Biochemist: The target is a bacterial Nudix hydrolase domain-containing protein.

Its sequence is: MKKYVLGFLFSEDLKYVVLIKKINPKWQRGLLNGVGGKIEDQESSSDAMVREFKEETGVLTEKQDWHCFAKINRPNFYEMDIYCAFSNFAFDAKSVEKEEVFILEKDKLPNNIIPNLRWLIPLALDKQVDFSRPVLINEISKELK

The starting minibinder is: MIEEFLSESDRIKIRDFEELLRNYNFDEESAKILFRVFRNYFKELFGDEILERLLREYVRSEIIKSEALKRAIEEYLR

Structural biologist: Every structure and binding outcome here is predicted, and none is measured.

Biochemist: What does S9D do in the binder's first helix?

Structural biologist: It makes no predicted difference, so the baseline, our best design so far, keeps serine. S9 only grazes the target's N111, whereas aspartate accepts a hydrogen bond from it. A bond at the rim may be worth little because water can supply the same thing.

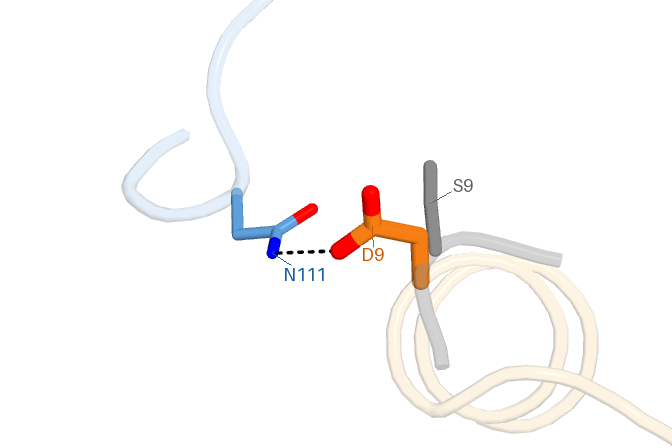
S9D beside target N111, with the old side chain gray, the new one orange and target residues blue. In every panel, a dashed line is a polar contact in that particular model; a bond that most other predictions lack is treated as absent in the text.

Biochemist: And L20M, further along that helix?

Structural biologist: That is a predicted gain, and M20 enters the baseline. Both side chains rest against the target's W119, but now the binder's L34 reaches that tryptophan too. Methionine is unbranched and flexible, which may let the two binder helices settle more closely around the ring.

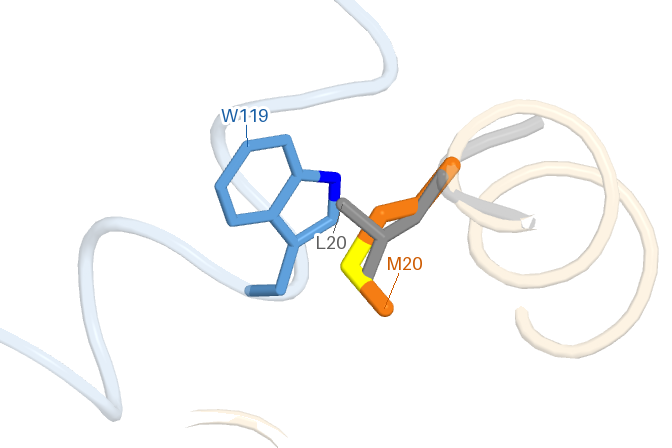
L20M with target W119.

Biochemist: What about S9D together with E19Q?

Structural biologist: The calculation is indifferent, and neither is kept. In this baseline S9 already hydrogen-bonds to the target's N111, as D9 does. Q19 lies against target P115 just as glutamate does, so the charge seems dispensable. The binder's Y24 also picks up target N116, without evident benefit.

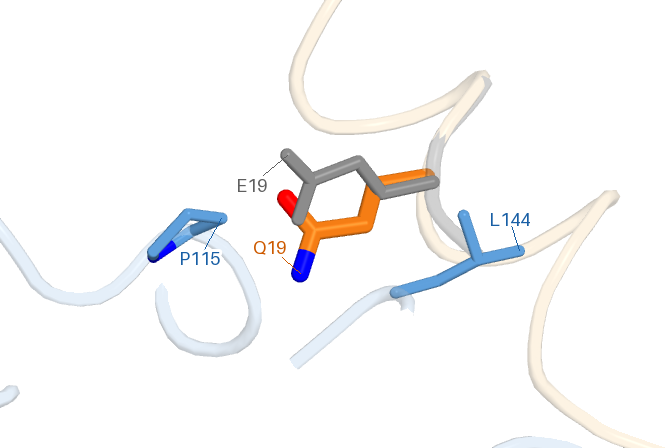
E19Q with target P115 and L144.

Biochemist: How does R36Y fare in the second helix?

Structural biologist: It is disfavored by the calculation, so arginine stays. R36 forms a salt bridge with the target's D126 and leans on Q128. Tyrosine hydrogen-bonds to Q128 and reaches V129, but has no charge to offer D126. Contacts shift elsewhere as well, though the missing bridge is the simplest explanation.

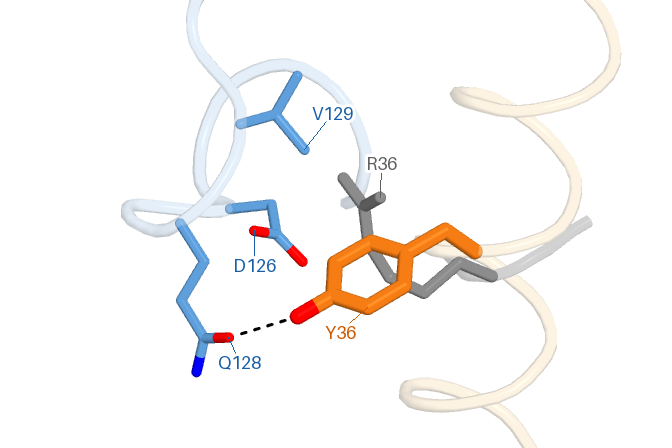
R36Y with target D126, Q128 and V129.

Biochemist: Suppose K13H in the first helix comes with Y24W in the loop after it.

Structural biologist: The pair brings a large predicted loss and is dropped. H13 still touches the target's R118, without lysine's nearby positive charge. W24 keeps tyrosine's contacts with target W119, I137 and E139 and adds I72 and N116. These contacts don't explain the loss. Tryptophan could be too bulky, but the histidine cannot be ruled out.

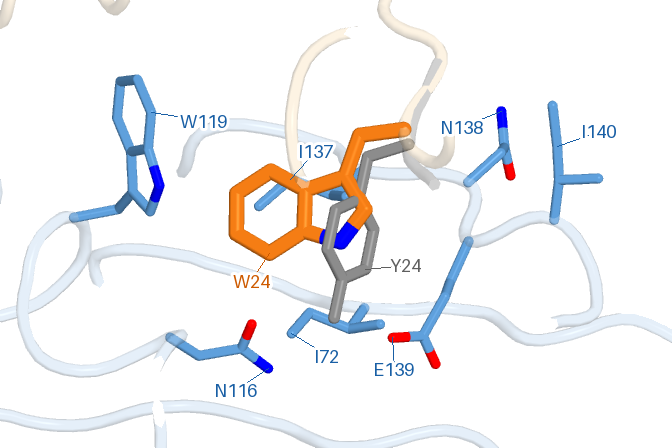
Y24W with target I72, N116, W119, I137 and E139.

Biochemist: What happens with Y24F alone?

Structural biologist: It is predicted to be tolerated, with no advantage, so tyrosine remains. Phenylalanine covers the same target residues, W119, I137 and E139, and touches N116. This suggests that the ring does the work and the hydroxyl is optional.

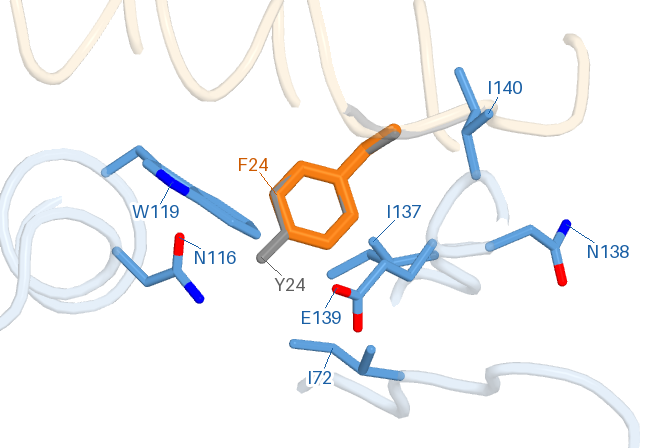
Y24F with target N116, W119, I137 and E139.

Biochemist: Does shortening the acid with E29D matter?

Structural biologist: The prediction stays level, and the baseline keeps glutamate. From the binder's second helix, either acid makes a salt bridge with the target's R133. That long, flexible arginine can presumably meet both.

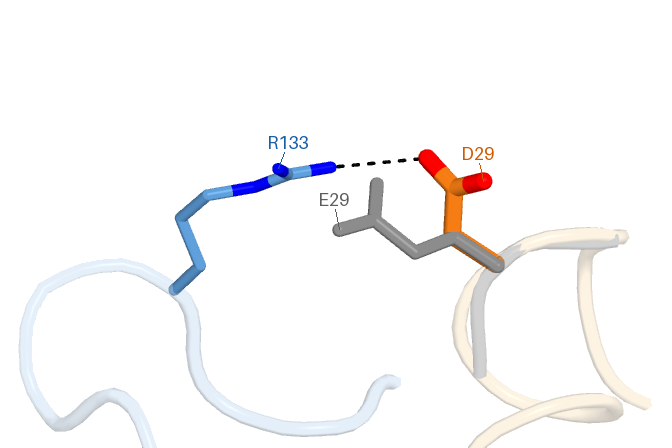
E29D with target R133.

Biochemist: And N25D, in the loop between those helices?

Structural biologist: It comes out neutral in the calculation and is not retained. Residue 25 hydrogen-bonds to the target's N138 backbone to backbone, which survives the swap. Its side-chain contact with target I140 goes, as does the bridge from binder E29 to target R133, hinting that neither is essential.

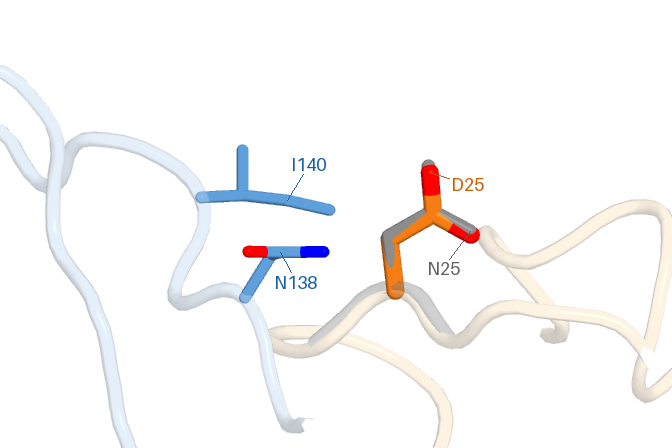
N25D with target N138 and I140.

Biochemist: What about two arginines, L34R and K65R?

Structural biologist: They are predicted to be severely damaging, and both are discarded. In the baseline, L34 nestles against the target's W119, L123 and V135, while K65, in a later loop, touches target I140. The variant cannot be placed reliably, so there are no new contacts to read. Burying a charge at 34 is the likelier cause, since K65R is conservative, but this step doesn't separate them.

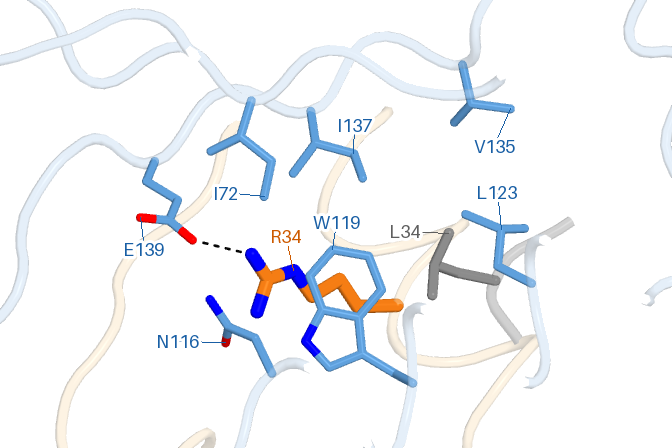
L34R with target W119, L123, V135 and I137.

Biochemist: How does Y24A with E29D turn out?

Structural biologist: The calculation strongly disfavors it, so the baseline stands. Alanine loses the target's W119 and only skims the stretch from I137 to I140, while D29 keeps its bridge to target R133. Because E29D alone is neutral, the loss probably comes from the space the ring leaves empty.

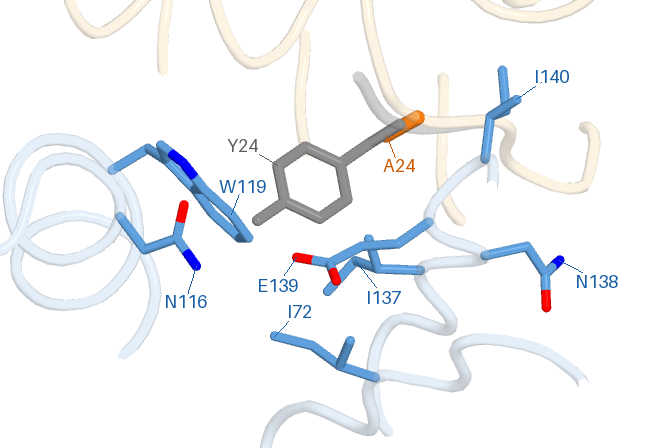
Y24A with target W119 and I137 through I140.

Biochemist: And R36Y with its neighbor changed too, V37W?

Structural biologist: A large predicted loss follows, and neither change is kept. Y36 again trades the bridge to target D126 for a hydrogen bond to Q128. V37 sits against target P122, L123 and D126, and tryptophan extends that to W119 and V129. The loss exceeds that of R36Y alone, so the big ring probably adds harm, perhaps by displacing the binder, whose first-helix contacts also shift.

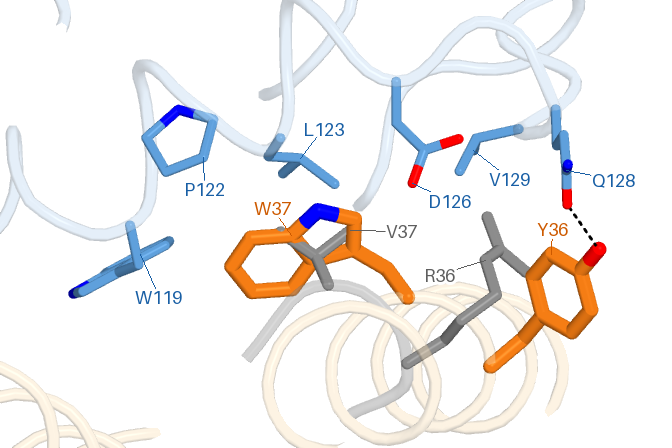
V37W and R36Y with target W119, P122, L123, D126, Q128 and V129.

Biochemist: What does the calculation make of S9Q with L34Y?

Structural biologist: It disfavors them, and the baseline is unchanged. Q9 gives up serine's hydrogen bond to the target's N111. Y34 holds on to target W119 but loses L123 and V135. I suspect the rigid ring fits poorly where leucine reaches all three, although the glutamine may contribute.

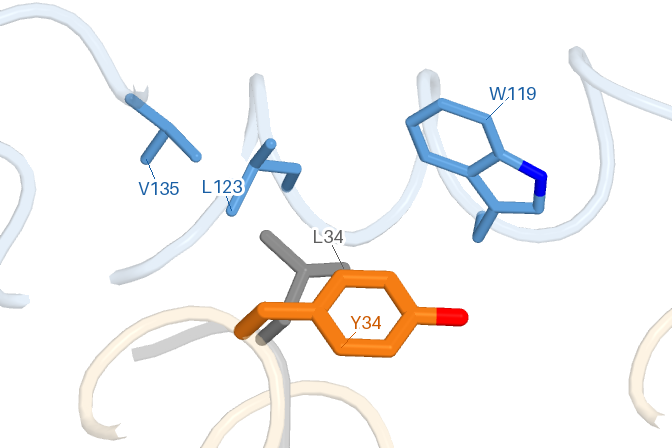
L34Y with target W119, L123 and V135.

Biochemist: Take Y24S with R36G. What then?

Structural biologist: That combination is predicted to be very damaging and is set aside. S24 leaves the target's W119 and hardly reaches I137 or E139. G36 gives up the bridge to target D126, and glycine tends to destabilize a helix. Both fit the earlier losses at these positions, but their shares are unknown.

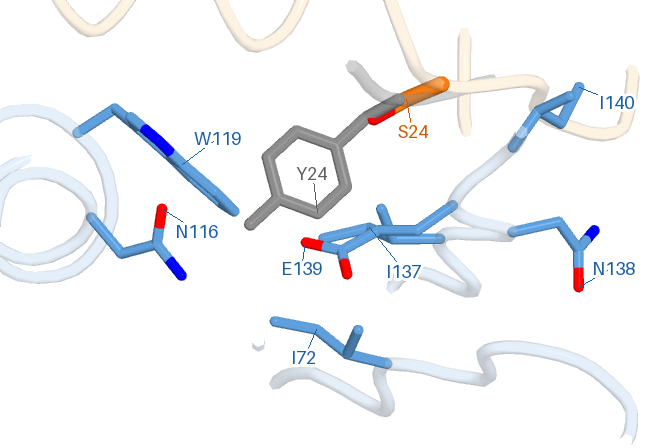
Y24S with target W119, I137, N138 and E139.

Biochemist: What about Y41F, further along the second helix?

Structural biologist: There is no predicted gain or loss, and tyrosine stays. Y41 lies against the target's R118 and P122, whereas phenylalanine makes no lasting contact with the target. Since that costs nothing apparent, this position looks peripheral.

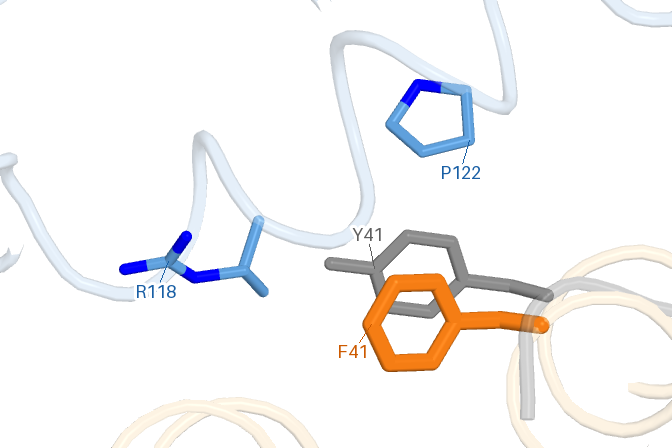
Y41F with target R118 and P122.

Biochemist: And I12V, back in the first helix?

Structural biologist: The calculation treats it as equivalent, so it is not adopted at this step. Valine is one carbon smaller yet still meets the target's N111. Binder N25 slips off target I140, again with little consequence.

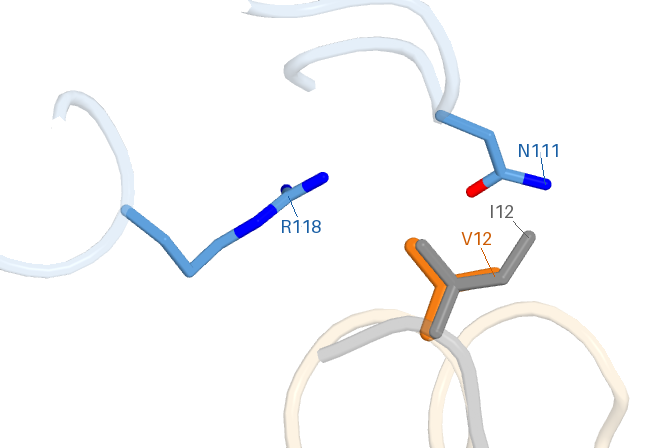
I12V with target N111 and R118.

Biochemist: What if I12V is joined by L34M?

Structural biologist: The pair is predicted to be advantageous, and both join M20 in the baseline. V12 still meets the target's N111, and M34 touches target W119, L123 and V135, as leucine does. With I12V neutral alone, methionine is the likely source, perhaps because it molds better to this hydrophobic patch. Binder K13 also no longer holds its charge close to target R118, but the contacts don't settle the reason.

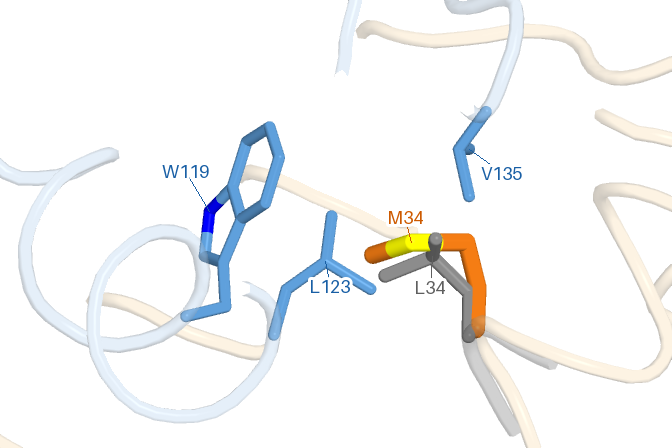
L34M with target W119, L123 and V135.

Biochemist: How does S30D do in the second helix?

Structural biologist: It is tolerated without predicted gain, so serine stays. Aspartate preserves serine's hydrogen bond to the backbone of target L136, touches V135 and adds a salt bridge to R133. The cost of pulling water off the new charge may cancel the benefit.

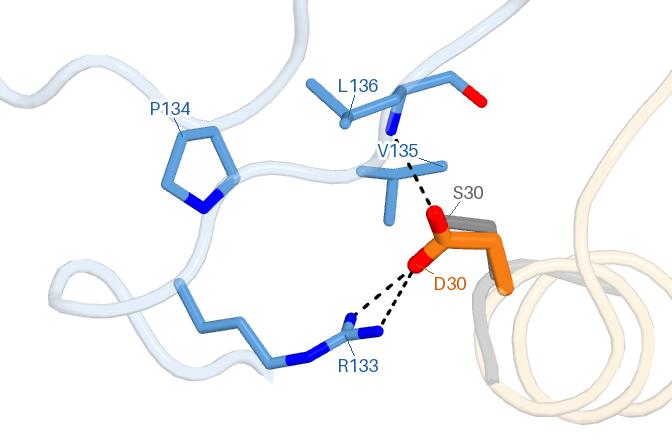
S30D with target R133, P134, V135 and L136.

Biochemist: Does S9D behave differently on this baseline?

Structural biologist: No, the predicted effect is again negligible, and it is left out. Serine's glancing contact with the target's N111 becomes a hydrogen bond, which still seems to count for little.

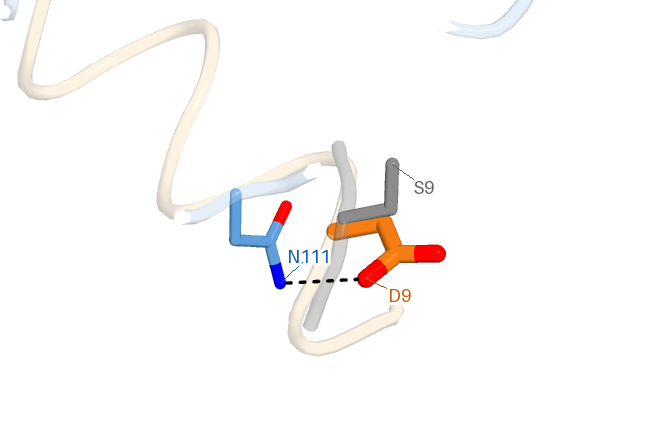
S9D with target N111.

Biochemist: What about N23H at the end of the first helix, with F26V in the loop?

Structural biologist: Together they give a predicted loss and are not kept. H23 maintains the backbone hydrogen bond to the target's I140 and adds contact with K142. V26 still touches target I137, with less surface than phenylalanine. Meanwhile binder F17 comes away from target R118 and W119. The smaller valine may loosen the packing, but neither change is seen alone.

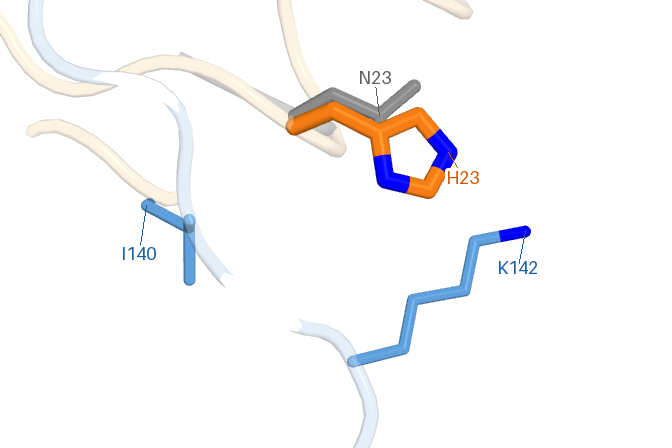
N23H with target I140 and K142.

Biochemist: Which design comes out best overall?

Structural biologist: The one carrying I12V, L20M and L34M. The calculation favors it over the start and models its interface with confidence.

Its sequence is: MIEEFLSESDRVKIRDFEEMLRNYNFDEESAKIMFRVFRNYFKELFGDEILERLLREYVRSEIIKSEALKRAIEEYLR

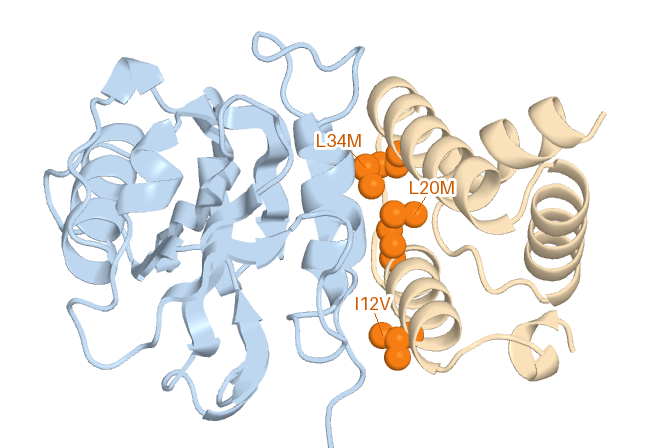
The final complex, with the target pale blue, the binder pale orange and the changed side chains as orange spheres.

Biochemist: So what does this target want from a binder?

Structural biologist: The predictions favor close hydrophobic packing on the target's W119, L123, V135 and I137. On the binder, that means methionine at 20, probably methionine at 34, and tyrosine or phenylalanine at 24. Binder F17, F26, I33 and V37 complete this surface.

Around it, the predictions favor arginine at binder position 36, opposite target D126. Binder D16 pairs with target R118, though no step probes it, and either acid serves at 29. Binder residues 23 and 25 form backbone hydrogen bonds with target I140 and N138, and S30 bonds to the backbone of target L136. Positions 9, 12, 19 and 41 accept the modest changes tried, and extra polar contacts at 9 and 30 bring no predicted gain.

The calculation argues against losing R36 and, from paired changes, against a small residue at 24, arginine or tyrosine at 34, and tryptophan at 37. Tryptophan at 24 and valine at 26 are less certain suspects. Overall, the predictions favor side chains that fit the hydrophobic patch over those that simply touch more of the target.